Researcher: The site on this MarR family transcriptional regulator is largely helical and mixes many charged side chains with a few nonpolar ones. How can a nanobody cover the oily patches while accommodating the charges?

Target: MPAHRESLDQQWREHVDRILLNPARLFVMALLVSPDHYRFGYLCECSGVTKPVMARHVRRLRDAGYVETRRGAYQESWVRITALGHQRFDGHMKAINETVTRAREHGRSVRS

Starting nanobody: EVQLVESGGGLVQAGGSLRLSCVASGINISKSLLAWYRQPPGNERDWVATIWKDITEYADSVKGRFTVSRDNAKNTLYLQMNSLEPEDTATYYCWDDRYDIWGQGTLVTVSS

A model of the two together, with the target as the first chain:
């Protein structure tokens, strides 16, 4: 292959966010970019996953610093995206788009 | 070879301070999402803090007491820990998400 900045495999591994390569976690983050927070139950309703499954995914996101959770004496349970989470989500989506674009260009290349 | 090496752990009295370092070799951390985790004796590994670019996020239990930072010129991640409590006793690990590598850990013991 000619000398390029990165191979397609390297682009995928280095720029795609592995934390967001889970359908439920990606969907939750997509919901949270606007308005920036939702009730936990609403996230379960929108995603179609059970509460225990959602709790695991929200914990994984919290443990990366992508979301924070709020609990007020069981009055409500909220999940809010952090500034880090928002920017990592945007970067992840950009990286996926760039990877797809490069893959299409590679497939069309007449140079071999 | 790629490695992360933590240092700066030790025995400290409650209310004291420590600064942990995590020196990276074989990689450039400037583009990485970097995090600190800790594992209290007999417990699961817990998230402490994350830094990516200029963005930092902290677990609620350490917010206001701990500060994560990095020096790209020295390829080093730091954790400044102030107002230490016995509950902060743990082995502290740094993690680089880009390469999915962990350090060996440095033990922090906070006595009452």

Modeller: Every structure and binding effect here is computed, not measured. Numbering runs sequentially along each chain, not by an antibody scheme, and each mutation is made in the best design so far.

Researcher: In CDR2, the binder's Ile55 rests on target Ala83, Leu84 and Gln87. Does I55H reduce affinity?

Modeller: Yes, it is predicted to. Histidine loses Ala83, and binder Trp52 loses Leu84, although binder Trp95 gains target Ile19. A polar ring may suit this partly nonpolar patch less well. Isoleucine stays.

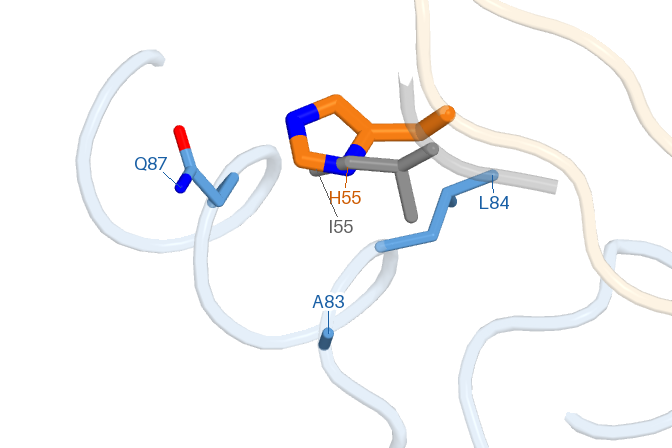
I55H beside target Ala83, Leu84 and Gln87, with the old side chain gray, the new one orange and target residues blue. Dashes in these pictures mark polar contacts in a single prediction; only those that persist from model to model count as bonds in the text.

Researcher: Binder Trp52 lies against target Leu84, Gln87 and Arg88. Would W52D make the binder better?

Modeller: Probably not; it looks far worse. No reliable binding arrangement emerges. Aspartate presumably cannot replace the ring's broad surface, even with an arginine nearby.

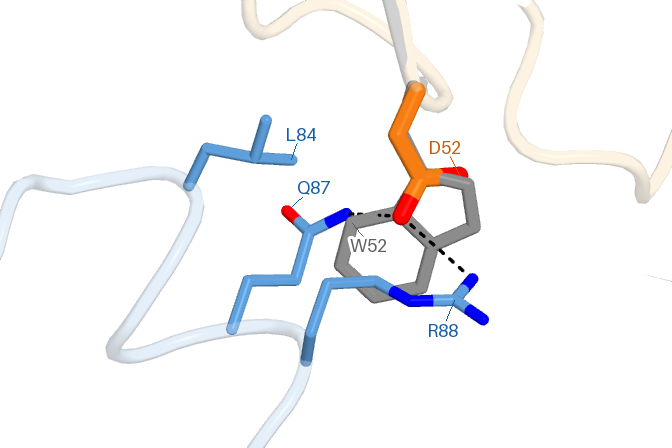
W52D with target Leu84, Gln87 and Arg88.

Researcher: In CDR3, Asp97 forms a salt bridge with target Arg88 and a backbone hydrogen bond to Arg18, but sits near the target's like-charged Asp17. Would D97F tighten or loosen the grip?

Modeller: Loosen it greatly, by prediction, leaving the binder's placement uncertain. Losing the salt bridge probably outweighs any relief from repulsion.

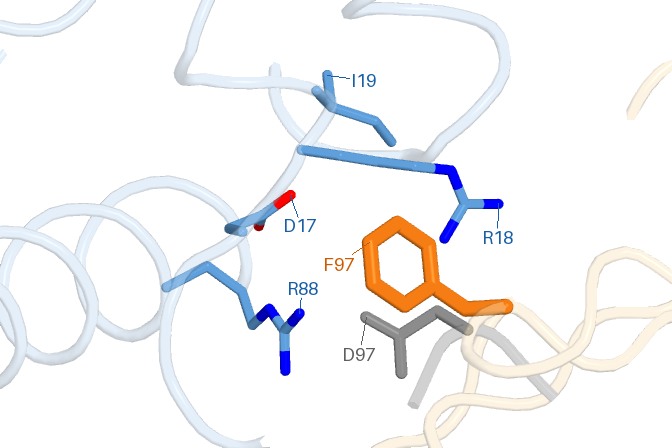
D97F with target Asp17, Arg18, Ile19 and Arg88.

Researcher: Binder Asp100 leans on target Arg18. What is your verdict on D100V: a help, a hindrance or neither?

Modeller: A large predicted hindrance. Valine only grazes Arg18, and binder Asp97 loses its salt bridge to target Arg88. A negative charge beside Arg18 may help position the loop.

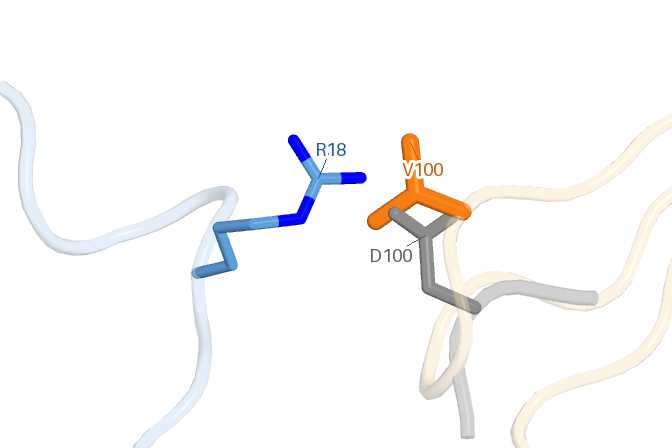
D100V with target Arg18.

Researcher: Leu33, in CDR1, contacts target Tyr66 and Arg88. Is binding preserved with L33E?

Modeller: No, predicted binding falls sharply, with no dependable model of the complex. Glutamate could in principle pair with arginine, but burying its charge where leucine sat is probably costly.

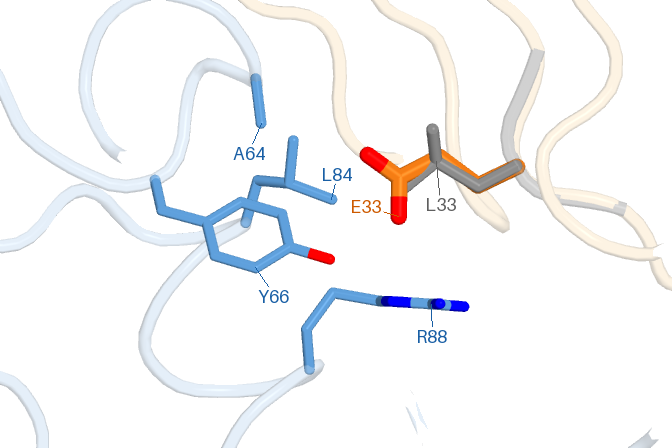
L33E laid onto the earlier design's pose, with target Ala64, Tyr66, Leu84 and Arg88.

Researcher: CDR2's Thr50 touches target Leu84 and hydrogen-bonds to the backbone of target Ala64. Say whether T50P hurts or helps.

Modeller: It hurts badly in the prediction, and the binder finds no convincing position. Proline lacks the hydroxyl for that bond and may also distort the binder's strand.

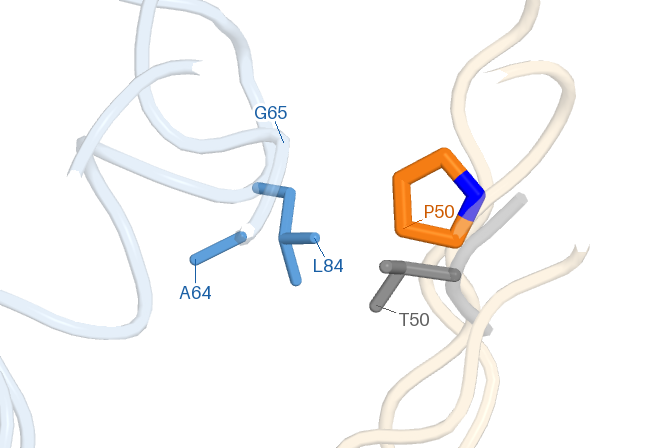
T50P with target Ala64, Gly65 and Leu84.

Researcher: Binder Trp52 still covers target Leu84, Gln87 and Arg88. Does W52E reduce affinity?

Modeller: Yes, a large drop is predicted, with the binding geometry unresolved. Glutamate reaches farther than aspartate, yet both fare poorly, suggesting that this spot needs a broad nonpolar face.

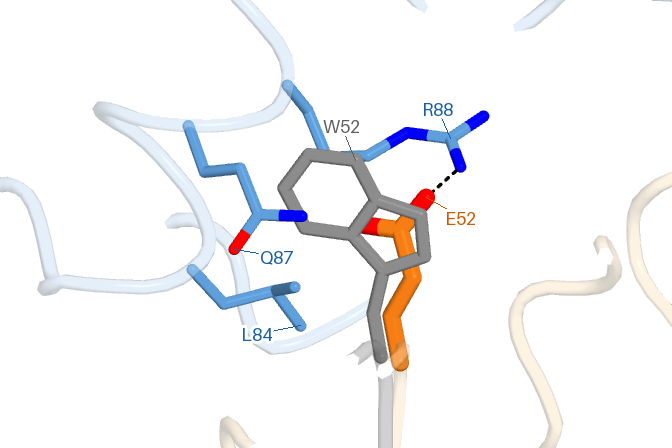
W52E with target Leu84, Gln87 and Arg88.

Researcher: Would D100L, replacing the aspartate against target Arg18, make the binder better?

Modeller: Probably not; it looks much worse. Leucine keeps that contact, but binder Asp97 loses its backbone hydrogen bond to Arg18. Simply touching the arginine seems insufficient.

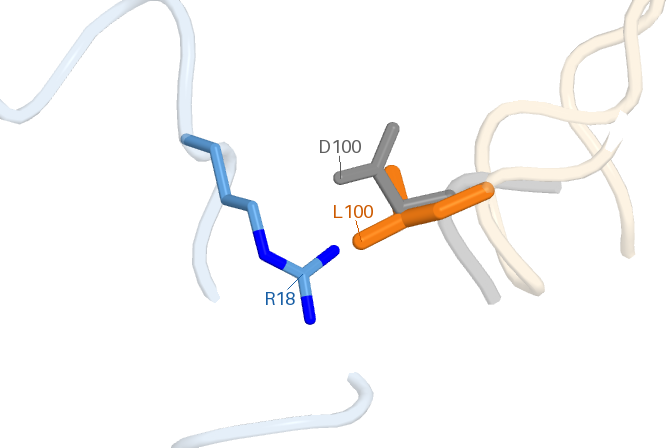
D100L with target Arg18.

Researcher: Binder Ile55 meets target Ala83, Leu84 and Gln87. Would I55L tighten or loosen the grip?

Modeller: Tighten it, according to the prediction, and this becomes the best design so far. Leucine keeps Leu84 and Gln87 while losing Ala83, so the contacts alone don't explain the gain. Its different branching may fit the helix more comfortably.

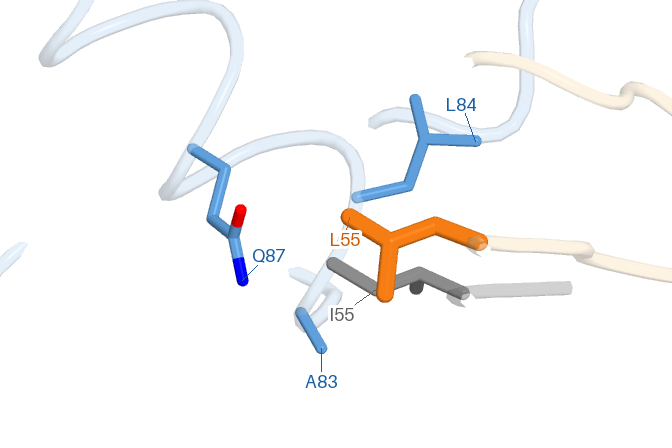
I55L with target Ala83, Leu84 and Gln87.

Researcher: The binder's new Leu55 sits on target Leu84 and Gln87. Is L55T a help, a hindrance or neither?

Modeller: A major hindrance, as modelled. Threonine touches both and adds a hydrogen bond to Gln87, while binder Arg98 gains packing against target Glu14. A hydrogen bond must compete with water, and this one probably cannot repay the lost nonpolar bulk. Leucine stays.

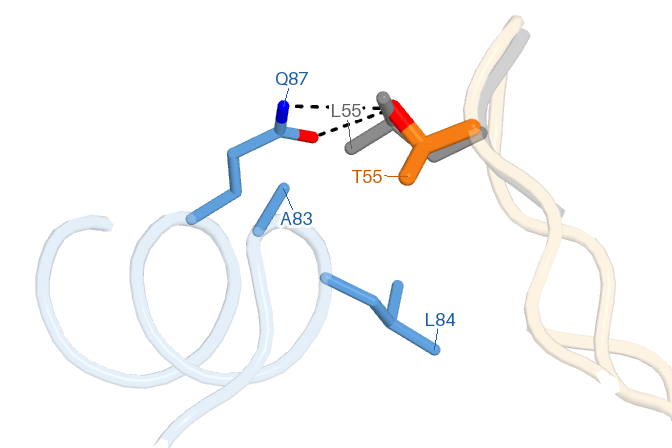
L55T with target Ala83, Leu84 and Gln87.

Researcher: Arg98, in CDR3, makes a salt bridge with target Glu14 and a backbone hydrogen bond to target Arg18. Is binding preserved with R98Y?

Modeller: Preserved and improved, the prediction says. Tyrosine gives up the salt bridge, keeps the backbone bond and settles against target Trp12 and Arg13. Elsewhere, binder Trp52 gains target His15, binder Trp95 gains target Ile19, and binder Asp97 hydrogen-bonds to Arg18's backbone. The ring may seat the whole loop more snugly. The best design so far now carries I55L/R98Y.

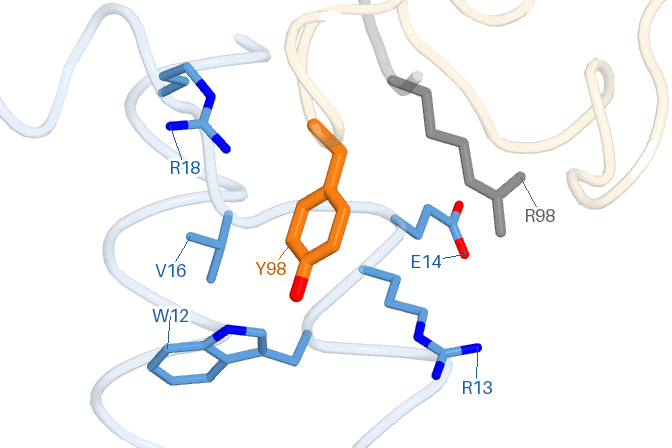
R98Y with target Trp12, Arg13, Glu14, Val16 and Arg18.

Researcher: In that design, binder Asp100 still adjoins target Arg18. Say whether D100W hurts or helps.

Modeller: It is expected to hurt severely, and no trustworthy complex emerges. Tryptophan removes the charge and may also crowd the arginine.

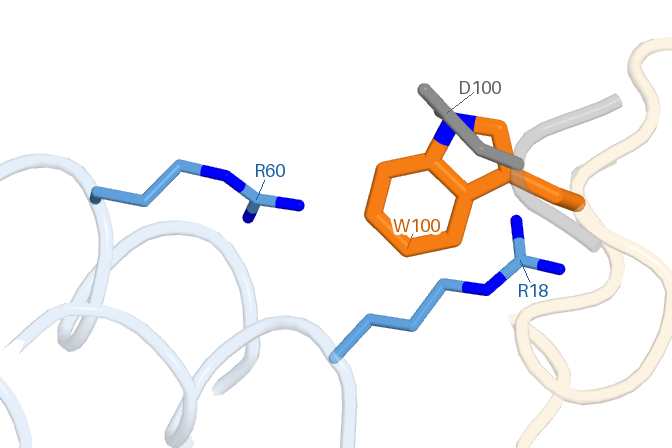
D100W with target Arg18 and Arg60.

Researcher: Binder Trp52 now touches target His15, Leu84, Gln87 and Arg88. Does W52F reduce affinity?

Modeller: No, predicted affinity stays about the same. Phenylalanine retains all but His15. Binder Leu55 gains target Ala83, binder Tyr98 gains target Val16, and binder Asp97 hydrogen-bonds to target Tyr66. A smaller aromatic ring apparently supplies what the acids could not. With no clear gain, tryptophan stays.

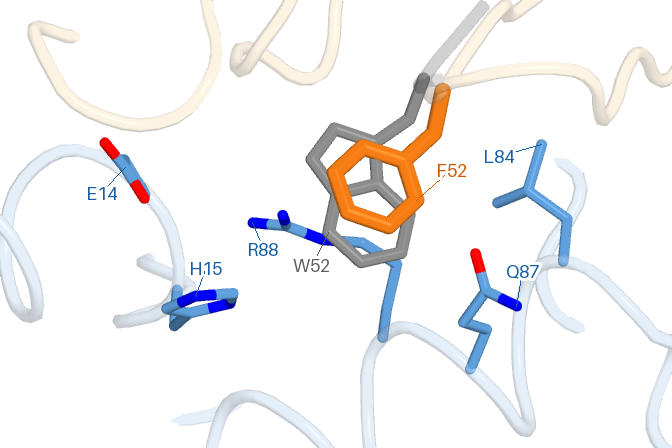
W52F with target Glu14, His15, Leu84, Gln87 and Arg88.

Researcher: Would D100I, at the binder's contact with target Arg18, make the design better?

Modeller: Probably not; it looks far worse. Isoleucine still meets Arg18, binder Lys63 gains a salt bridge to target Glu68, and binder Tyr98 reaches target Glu14. However, the binder's Trp52 loses target His15 and Leu84, and its Trp95 loses target Ile19. Like the other nonpolar replacements, this suggests that aspartate's charge or polarity matters.

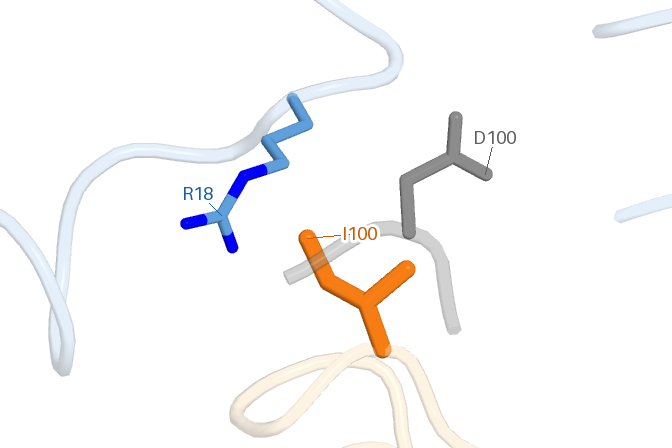
D100I with target Arg18.

Researcher: CDR3's Trp95 rests against target Ile19. Would W95G tighten or loosen the grip?

Modeller: Loosen it considerably, in the model. Glycine makes no consistent target contact, and the binder sits differently. The large ring probably supports the loop as well as covering Ile19.

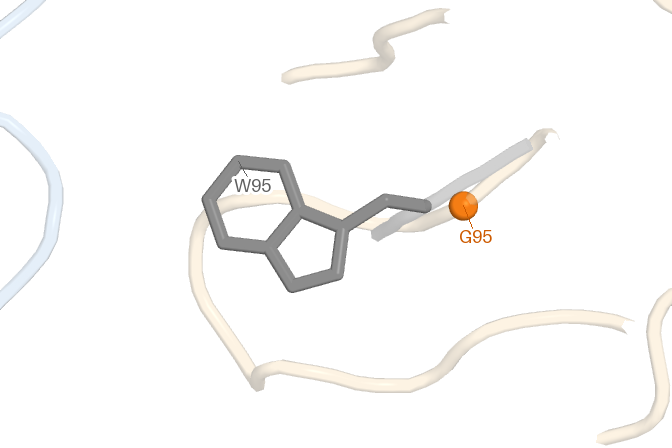
W95G, with the old binder laid onto the new pose and no target residue close enough to draw.

Researcher: Tyr99, in the same loop, only brushes target Arg13 and Arg18. Your verdict on Y99W: help, hindrance or neither?

Modeller: A strong hindrance, by prediction. Tryptophan brushes the same residues, and binder Lys63 is no longer near the like charge of target Arg70. Those contacts don't explain the decline.

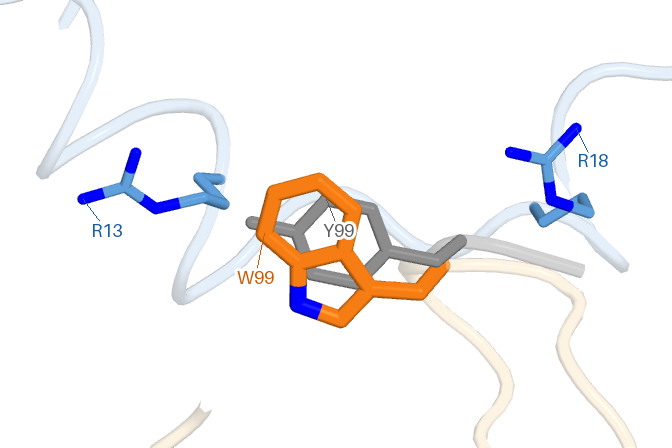
Y99W with target Arg13 and Arg18.

Researcher: Is binding preserved when Y99P replaces that same tyrosine, with its light touch on target Arg13 and Arg18?

Modeller: No, computed binding is much reduced. Proline has no lasting target contact. Binder Tyr98 loses its backbone bond to Arg18 and binder Trp52 loses target His15, although binder Lys63 again escapes target Arg70. Both replacements suggest that tyrosine helps shape CDR3.

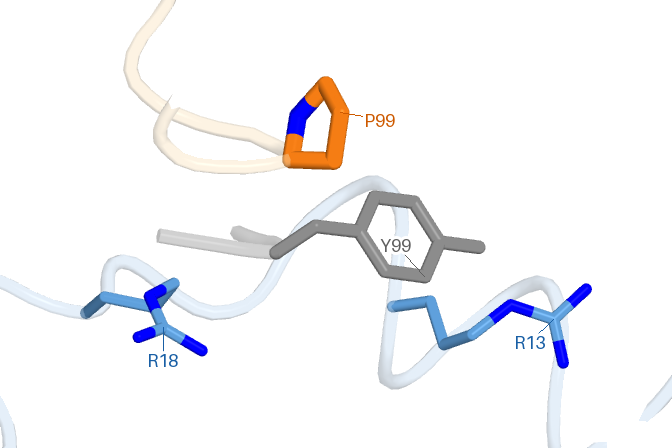
Y99P with target Arg13 and Arg18.

Researcher: Glu57, in CDR2, lies against target Gly65, Thr82 and Leu84, near the target's like-charged Glu68. Say whether E57L hurts or helps.

Modeller: It is predicted to hurt a great deal. The binder cannot be placed with confidence, so the cause is unclear. Glutamate may pack with its stem while its charged tip stays hydrated, which leucine cannot imitate.

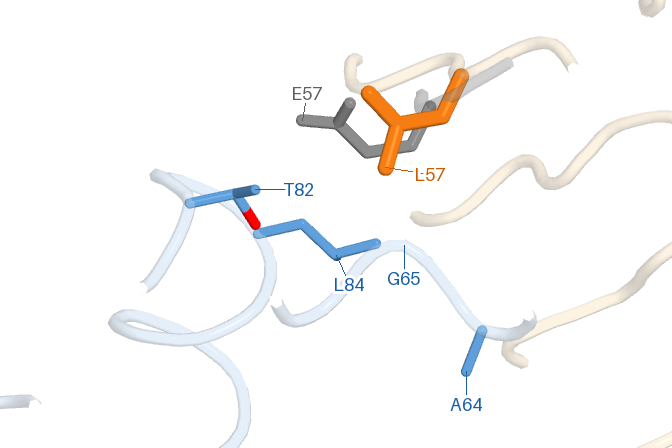
E57L with target Ala64, Gly65, Thr82 and Leu84.

Researcher: Binder Leu33 nestles against target Tyr66 and Arg88. Does L33V reduce affinity?

Modeller: Yes, modelled affinity falls. Valine keeps Arg88 but loses Tyr66, and binder Asp97 loses its salt bridge to Arg88. Together with the glutamate result, this suggests a need for both nonpolar character and reach.

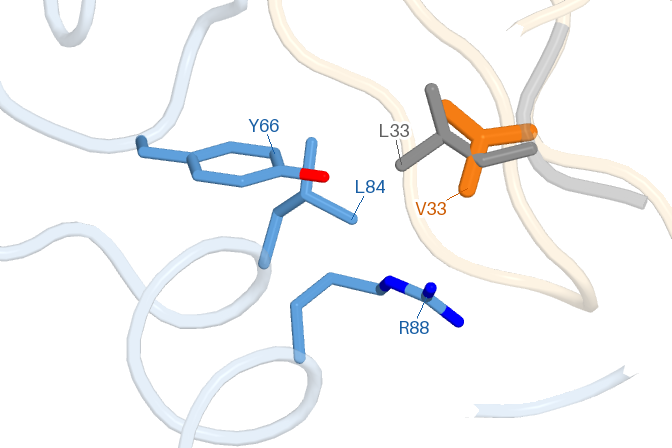
L33V with target Tyr66, Leu84 and Arg88.

Researcher: Which design is best overall?

Modeller: The one with I55L/R98Y, which is predicted to be far better than the start and has a confidently modelled interface.

Its sequence: EVQLVESGGGLVQAGGSLRLSCVASGINISKSLLAWYRQPPGNERDWVATIWKDLTEYADSVKGRFTVSRDNAKNTLYLQMNSLEPEDTATYYCWDDYYDIWGQGTLVTVSS

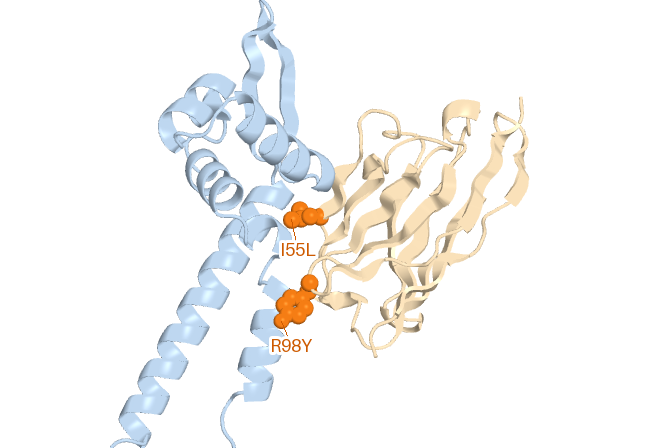
The whole final complex, with the target pale blue, the binder pale orange and the I55L/R98Y side chains as orange spheres.

Researcher: What does this target want from a binder?

Modeller: Against the target helix bearing Leu84, Gln87 and Arg88, the predictions favor leucine at binder positions 33 and 55, and tryptophan or phenylalanine at 52. Nearby, they favor keeping binder Thr50, with its hydrogen bond, and Glu57. In CDR3, they favor Trp95 against target Ile19 and Tyr98 against target Trp12 and Arg13, with aspartates at 97 and 100 facing the target's arginines, and Tyr99 retained despite its faint contact.

They argue against acids at binder positions 33 and 52, polar replacements at 55, nonpolar ones at 57, 97 and 100, proline at 50 or 99, and shrinking 33 or 95. A new hydrogen bond or a removed repulsion does not by itself predict a better design when it costs a side chain that already fits.